Side-chain choices in a minibinder for a CP-type G domain-containing protein

The target is a CP-type G domain-containing protein from Candidatus Pacearchaeota, or possibly one domain of it: MGFWKDVSDLIKAVDIVVEVVDARMPELSRNREVEKLVRKNRKELVKAFNKIDLVSKGSLEELRDKYKGDFLVSVRTGEGMKGLRSKLRTLAKEKGFEKIGFVGYPNAGKSALINFLTRRGKAKVSSKAGTTRGIQWINFDDLKILDSPGVIPNNEWNEVKLALLNAKNVNKLKDPRKVAIGIIDIFLKDNPEALRERYGLEENIIKKESWDIFEMIGEKMRVFKKKGEVDENRVAFMIVNDWQKGRLKL

The starting binder has 67 residues: MSERLQTLYYISKFVLESMDGKSKEKMEEAFEGVKFLYELSKNGKIEVKDEIADKLIDFVLDIFVEN

This is the structural model for those sequences.
Amino acid sequence: MGFWKDVSDLIKAVDIVVEVVDARMPELSRNREVEKLVRKNRKELVKAFNKIDLVSKGSLEELRDKYKGDFLVSVRTGEGMKGLRSKLRTLAKEKGFEKIGFVGYPNAGKSALINFLTRRGKAKVSSKAGTTRGIQWINFDDLKILDSPGVIPNNEWNEVKLALLNAKNVNKLKDPRKVAIGIIDIFLKDNPEALRERYGLEENIIKKESWDIFEMIGEKMRVFKKKGEVDENRVAFMIVNDWQKGRLKL
Amino acid sequence: MSERLQTLYYISKFVLESMDGKSKEKMEEAFEGVKFLYELSKNGKIEVKDEIADKLIDFVLDIFVEN
């Protein structure tokens, strides 16, 4: 069975689908086609924008304005989680919904969010696993959470996008330099000061080519081979890791 | 080529691979049309606007839901 069969089966099995979105890249980490499937199956969609602890305060206010009715959360700090929990309980009470499924890219925080929600009233679920591939449910008050793996949309083939979504480890990239250049491009457009601050760049970088900025970062951070030339692979790994670990924030 | 057209192509392909129900033949026919548009756009013979690709994505997903 393919990825889309698994997503369709998850949606059909539940009343509420919670889409876990990385707040750093909200439009990139949403899956518009999965959201359409949820609506076409007449299921409730709740969007949880996780990792707001990695988003600047100015960007956070823009997210609140743009995504009214959605939930801005940080599983790491607990911020916003009461509101999300309250929404799910309201849906159960007012609409008689019982079953929740979670979707999202890997590393968006789906598992951590589930664990956070289930800790306070959690009983270890001893629901029947079906025979071998049976459905398992985790109790959450009067609701049940489908215990299934995160879902990766197969329509994302661009390594830069996969790295931005933390869906591909830097060690698995075919061309980490291209990915790092792509990250620099995004920051030049959306938050060039973050690059300057993170890497100690003193020059105005807005007019420079991204490849030149890449080399400047290598020089400033003293990432050199034995002969003194910039070690481009190590620079690329550093930049991609800085993004993925949250040291660079849009 | 439009990123939404690329999405249409790959979603149609992967959705079809997932199907084993009553709508599979209809999806096969739809995918042949999608492949044709994709090749025309790749060869520079047409330009498919994002809005049109989105409508076609919606249609493909309707077929999938019916399966």
């Amino acid at each position: 069975m393919g990825f889309w069969k698994d997503v369709s089966d998850l949606i059909k099995a539940v009343d509420i689908v919670v889409e876990v979105v990385d707040a750093r890249m909200p439009e990139l980490s949403r899956n518009r086609e999965v959201e359409k499937l949820v609506r076409k199956n007449r299921k409730e969609l709740v969007k949880a924008f996780n990792k707001i602890d990695l988003v600047s305060k100015g960007s956070l206010e823009e997210l609140r304005d743009k995504y009214k009715g959605d939930f801005l959360v940080s599983v790491r700090t607990g911020e916003g989680m009461k509101g999300l929990r309250s929404k799910l309980r309201t849906l159960a009470k007012e609409k008689g919904f019982e079953k929740i499924g979670f979707v999202g890219y890997p590393n968006a925080g789906k598992s951590a969010l589930i664990n956070f929600l289930t800790r306070r009233g959690k009983a270890k679920v001893s629901s029947k696993a079906g025979t071998t591939r049976g459905i398992q449910w985790i109790n959450f008050d009067d609701l049940k959470i489908l215990d299934s793996p995160g879902v990766i949309p197969n329509n994302e083939w661009n390594e830069v996008k996969l790295a931005l979504l933390n869906a591909k480890n830097v060690n698995k990239l075919k061309d980490p330099r291209k990915v790092a250049i792509g990250i620099i491009d995004i920051f030049l457009k959306d938050n060039p000061e973050a690059l300057r601050e993170r890497y100690g760049l003193e020059e105005n970088i807005i007019k420079k080519e991204s490849w030149d900025i890449f080399e400047m970062i290598g020089e400033k951070m003293r990432v050199f081979k034995k002969k003194g030339e910039v070690d481009e692979n190590r620079v690329a790994f550093m930049i991609v890791n800085d993004w993925q670990k949250g040291r660079l924030k849009l | 080529m439009s990123e939404r057209l690329q999405t249409l192509y790959y979603i149609s392909k992967f959705v079809l691979e997932s199907m084993d129900g009553k709508s599979k033949e209809k999806m096969e026919e739809a995918f042949e049309g999608v492949k044709f548009l994709y090749e025309l756009s790749k060869n520079g013979k047409i330009e498919v606007k994002d809005e049109i690709a989105d409508k076609l994505i919606d249609f493909v997903l309707d077929i999938f839901v019916e399966n």

The site on the target is mostly helical. It combines the hydrophobic W4 and L37 with the basic R32, K36 and K40, the acidic E33, and W157 from a loop. Helix 1 of the starting binder lies against target W4, K5, E33 and W157, while helix 3 follows the basic patch and reaches target W4, S8 and L37.

All structures and binding outcomes here are model predictions, and experiments might show otherwise. Each round mutates the best design so far, called the template. Residues belong to the binder unless marked as the target's.

1. V65W sharply reduces predicted binding. V65, near the end of helix 3, rests against target K40, whereas the tryptophan variant cannot be placed reliably on the target. The indole may be too large for this position. Valine stays.

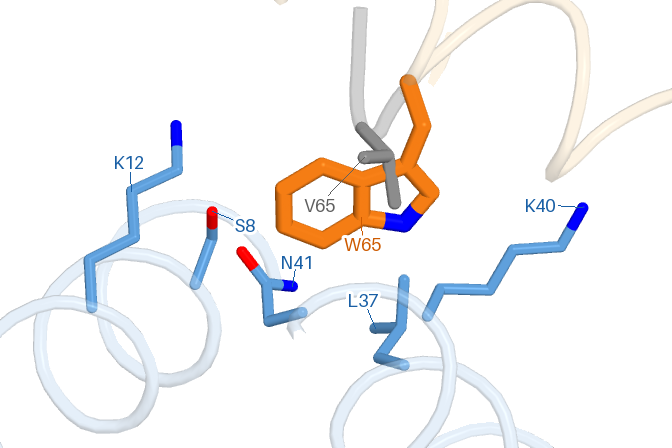
V65W beside target L37, K40 and N41, with the old side chain in gray, the new one in orange and target residues in blue. Throughout, dashed lines are the polar contacts of just the one model drawn; some don't hold up in repeat predictions, and the text doesn't count them.

2. With D62Q, the binder likely ranks far below the template. D62 on helix 3 forms a salt bridge with target K40, and the variant has no well-defined binding mode. Glutamine is polar but neutral, which suggests that the charge is what matters.

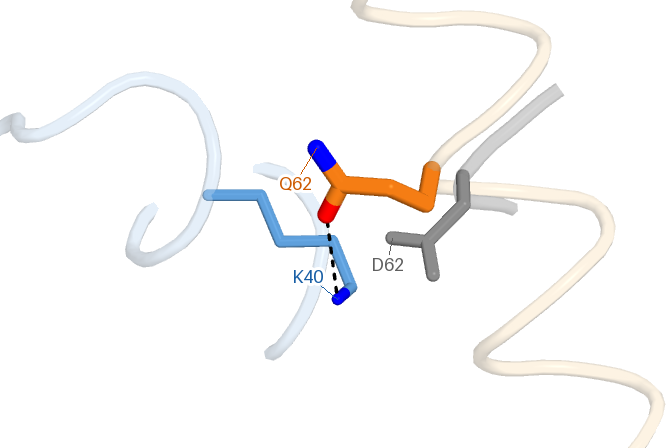
D62Q shown with target K40.

3. The I57H variant is dropped, as it is predicted to bind far worse. I57 on helix 3 only grazes target E33 and K36, yet with histidine no dependable complex emerges. Such light contacts do not explain so large a loss.

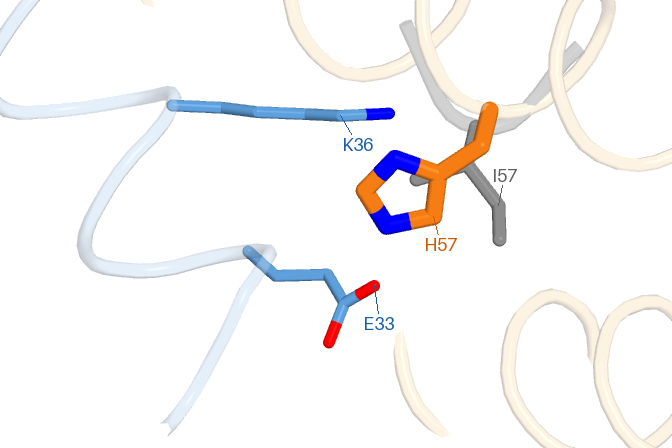
I57H overlaid on the template's pose, near target E33 and K36.

4. The binder carrying I57M+L61I greatly underperforms the template in modelled binding. L61 sits on helix 3 among target E33, K36, L37 and K40, while I57 makes only marginal contact. The variant's placement is uncertain. Isoleucine branches closer to the backbone than leucine and may fit poorly, but either mutation could be responsible.

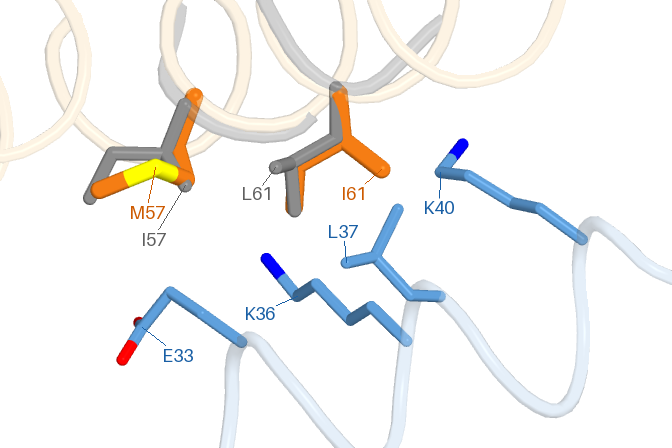
I57M+L61I overlaid on the template's pose, with target E33, K36, L37 and K40.

5. What F14D does is boost predicted binding. On helix 1, F14 leans on target W157; the aspartate instead lies against target G2 and W4 and hydrogen-bonds to the backbone of that W4. A target helix begins here, and the free NH groups of a first helical turn are natural partners for a carboxylate, which plausibly explains the gain. This variant becomes the template.

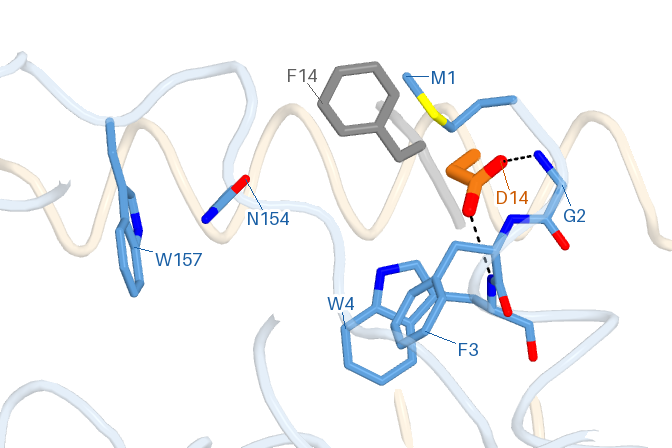
F14D among target G2, F3, W4 and W157.

6. With R4K, the binder is expected to rank above the template. Arginine and lysine at this helix 1 position both form a salt bridge with target E33. Elsewhere, D54 gains a salt bridge with target K36, while L61 eases away from target E33 and V65 from target K40. The benefit may come from this resettling of helix 3. R4K is carried forward with F14D.

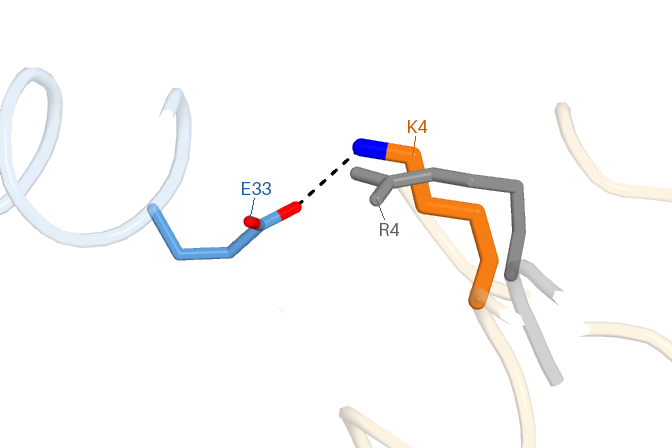
R4K shown with target E33.

7. The D14N variant is set aside, with far weaker computed binding. In the template, D14 hydrogen-bonds to the backbone of target F3 and W4; with asparagine, no convincing bound arrangement is found. The two side chains are nearly the same shape, so the negative charge appears important at this helix end.

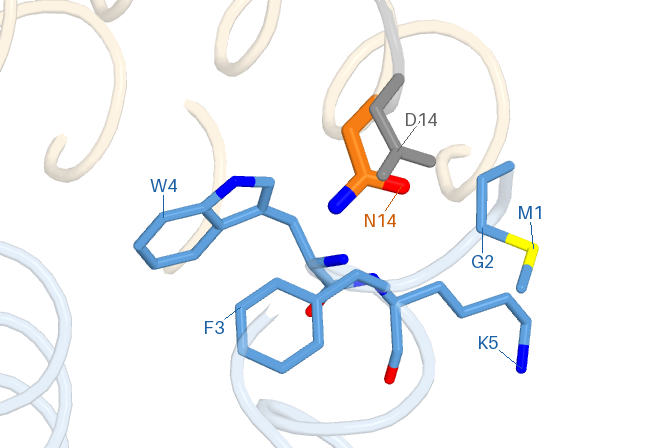
D14N overlaid on the template's pose, beside target G2, F3 and W4.

8. Carrying V65A, the binder underperforms the template in predicted binding. V65 now only brushes target L37, K40 and N41. Alanine settles against target K40, as does D62, and L61 regains target E33. These added contacts do not account for the decline, and they show that closer packing need not mean a better design.

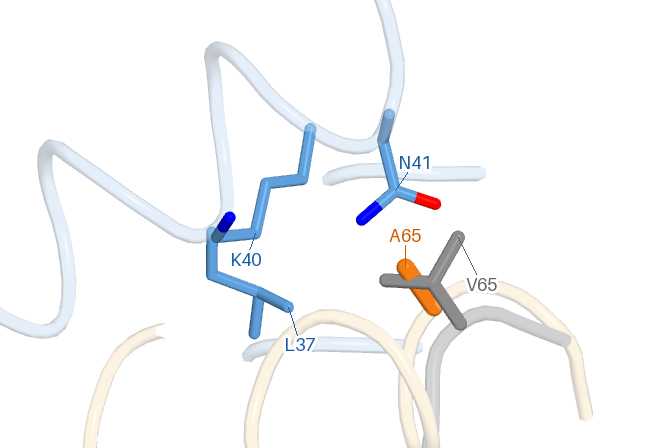
V65A near target L37, K40 and N41.

9. The effect of T7Y is a steep fall in predicted binding. T7 on helix 1 sits against target E33, and the tyrosine variant has no trustworthy docked position. A spot suited to a small polar residue probably lacks room for an aromatic ring.

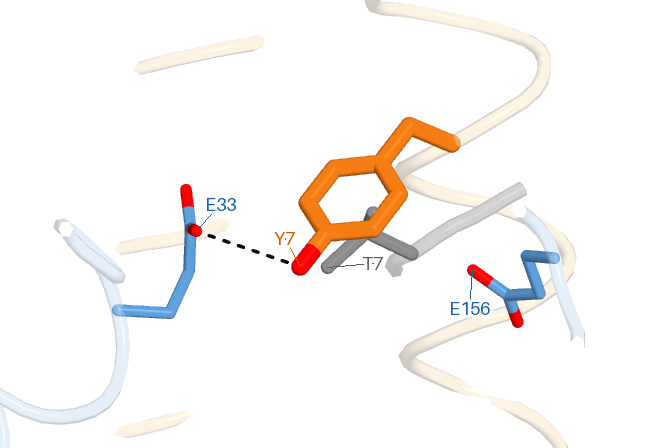
T7Y shown with target E33 and E156.

10. With D58M+D62W, the design likely ranks far beneath the template as a binder. On helix 3, D58 forms salt bridges with target K36 and K40, and D62 with target K40. Neither replacement can pair with lysine in this way, and the complex becomes poorly defined. Lost charge is a reasonable explanation, although the two mutations are not separated here.

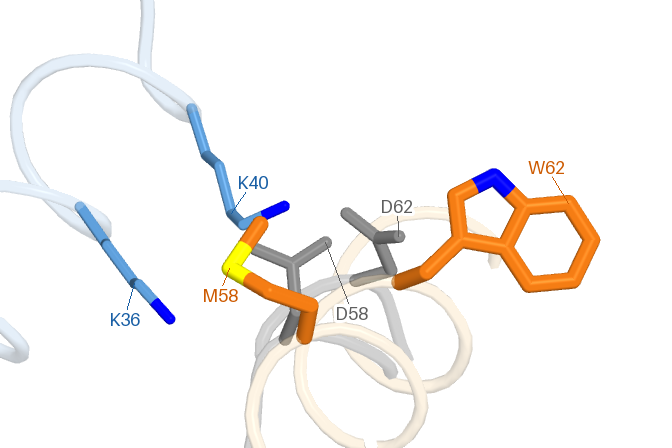
D58M+D62W overlaid on the template's pose, facing target K36 and K40.

11. The D14W variant is discarded, since its modelled binding is far worse. Tryptophan still touches target W4 but gives up the aspartate's backbone hydrogen bonds. V15 and F64 also lose target W4, and S18 loses target K5, although V65 regains target K40. The large ring seems to pry its neighbors off the target.

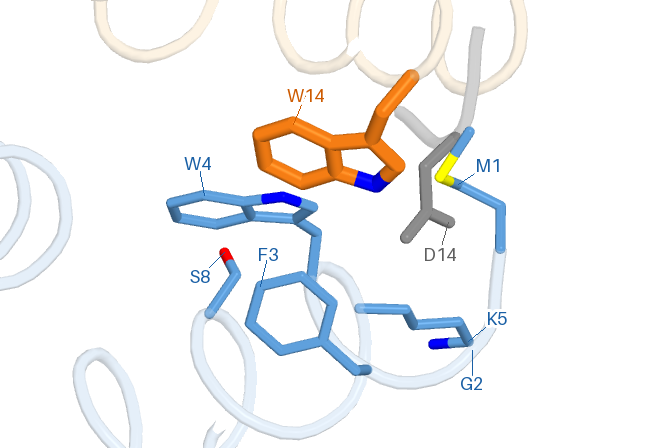
D14W among target G2, F3, W4, K5 and S8.

12. The binder bearing D14Q falls short of the template in predicted binding. Glutamine contacts target W4 and hydrogen-bonds to it, but the aspartate's bonds to the backbone of target F3 and W4 are gone. S18 loses target K5, while D58 gains packing against target K40. The new hydrogen bond may be why the loss is milder than with asparagine or tryptophan.

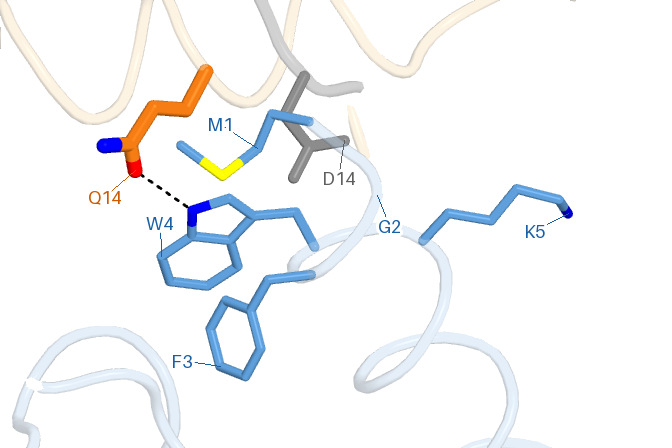
D14Q beside target G2, F3, W4 and K5.

13. D62Q, now made in the template containing R4K+F14D, again cuts predicted binding severely. The salt bridge to target K40 is removed, and the binder's position is once more unresolved. The improvements on helix 1 evidently do not make this charge dispensable.

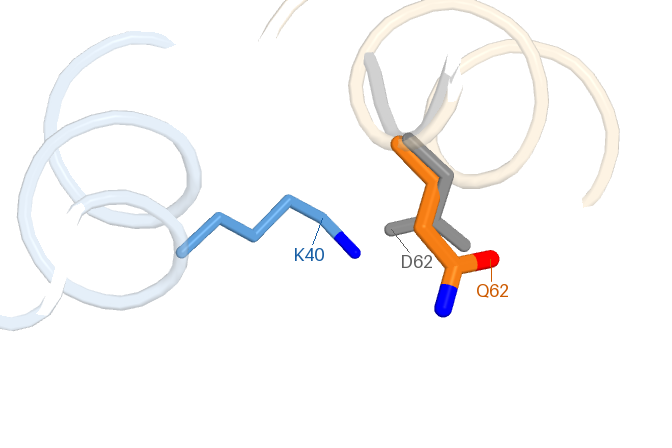
D62Q overlaid on the template's pose, next to target K40.

14. With D14E+V65F, the binder is expected to rank far below the template. D14 holds the backbone of target F3 and W4, and V65 skims target L37, K40 and N41; no reliable contacts can be assigned to their replacements. Glutamate keeps the charge but may be too long, while phenylalanine may crowd the site as proposed for tryptophan in round 1. Neither can be blamed alone.

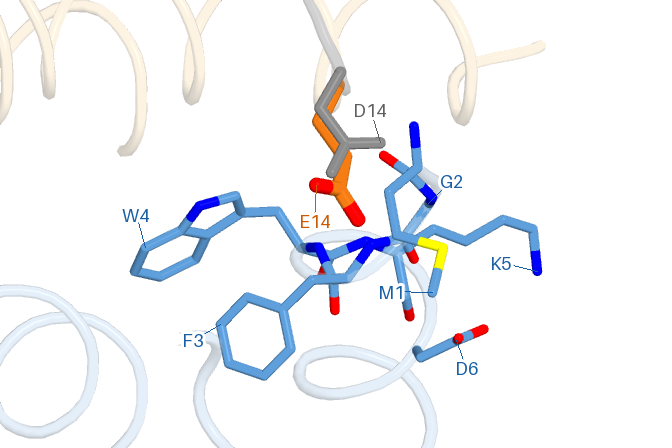
The D14E mutation of D14E+V65F overlaid on the template's pose, near target G2, F3 and W4.

15. The D58Y variant is rejected for much weaker predicted binding. Tyrosine cannot reproduce the aspartate's salt bridges to target K36 and K40, and no clear binding mode remains. Because D62 is intact, D58 appears to matter in its own right, though added bulk could contribute alongside lost charge.

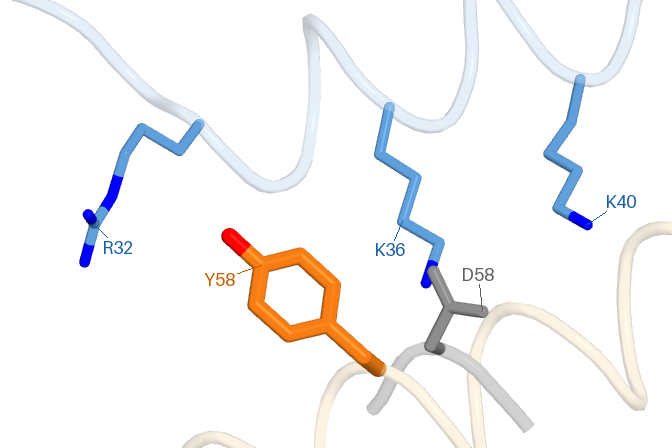
D58Y facing target R32, K36 and K40.

16. The binder carrying D54R trails the template by a wide margin in computed binding. D54 on helix 3 pairs with target K36 but also lies near the like-charged target E33. Arginine might in principle suit that glutamate, yet the variant finds no settled position. Repulsion from target R32 and K36 probably outweighs any such attraction.

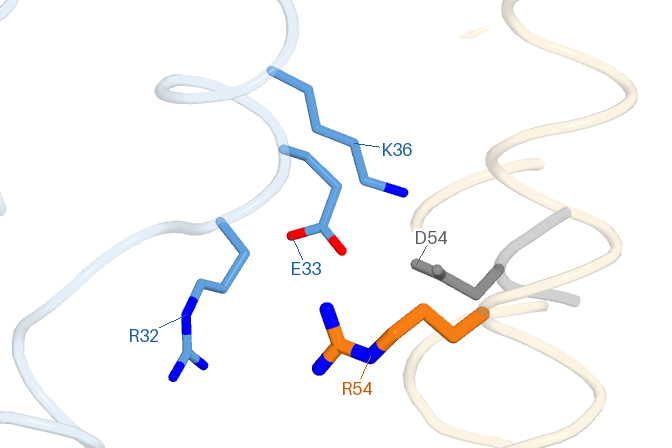
D54R overlaid on the template's pose, with target R32, E33 and K36.

17. What I11M+V15I does is strengthen predicted binding. Both helix 1 positions keep their partners: M11 lies against target W4 and E33, and I15 against target W4. D58 also gains packing against target K36. The longer, flexible methionine and the larger isoleucine may enclose the tryptophan more snugly, but their separate contributions are unknown. Both enter the template.

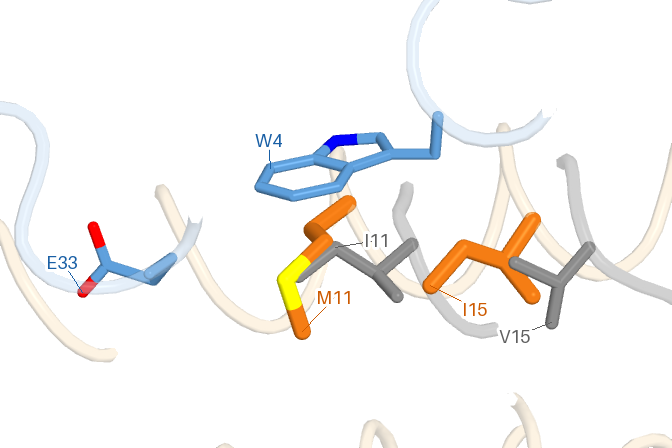
I11M+V15I shown with target W4 and E33.

18. With Y10M+M11V, the binder likely ranks far below the template. Position 10 on helix 1 makes no persistent target contact as either tyrosine or methionine. Valine at position 11 keeps target W4 but no longer reaches target E33. That shortening is a plausible cause, although an indirect effect of Y10M cannot be excluded. The template is unchanged.

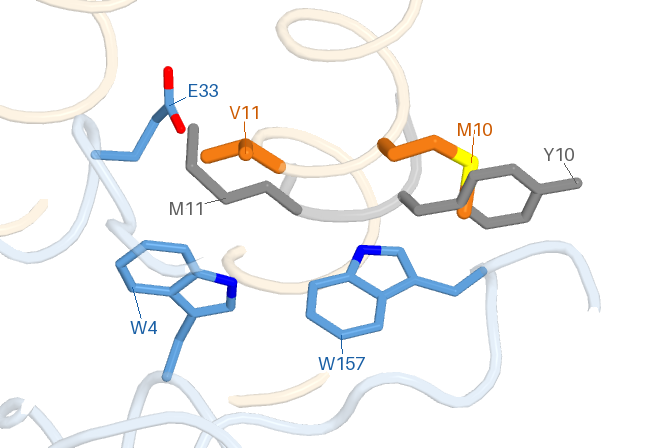
Y10M+M11V near target W4, E33 and W157.

The best design in the series comes from round 17, carries R4K+I11M+F14D+V15I, and is predicted to bind far better than the starting binder: MSEKLQTLYYMSKDILESMDGKSKEKMEEAFEGVKFLYELSKNGKIEVKDEIADKLIDFVLDIFVEN

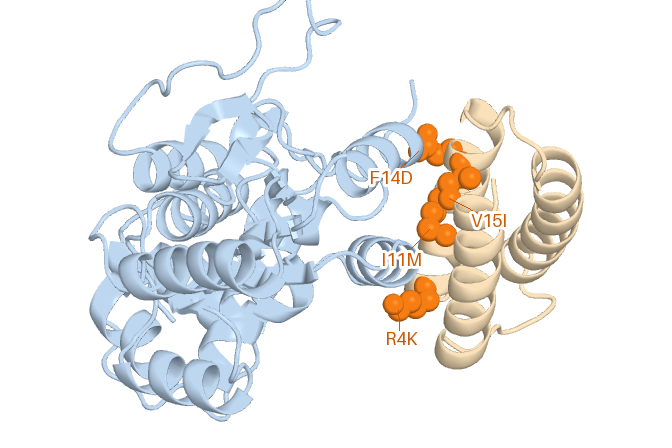
The final complex, with the target in pale blue, the binder in pale orange and side chains that differ from the start as orange spheres.

On helix 1, the predictions favor aspartate at position 14, where it accepts hydrogen bonds from the backbone of target F3 and W4. Phenylalanine, tryptophan, asparagine and glutamine all fare worse there. The side chain of target W4 suits a hydrophobic surround, supplied by the M11 and I15 pair together with F64 from helix 3. Target E33 is met by lysine at position 4, preferred to arginine, and by a small residue, threonine, at position 7.

On helix 3, the predictions favor acidic side chains at positions 54, 58 and 62, facing target K36 and K40, with the aliphatic I57, L61 and V65 alongside. They argue against neutralizing or reversing those charges, placing histidine at position 57, putting large aromatic rings at positions 7 or 65, and trimming V65 to alanine.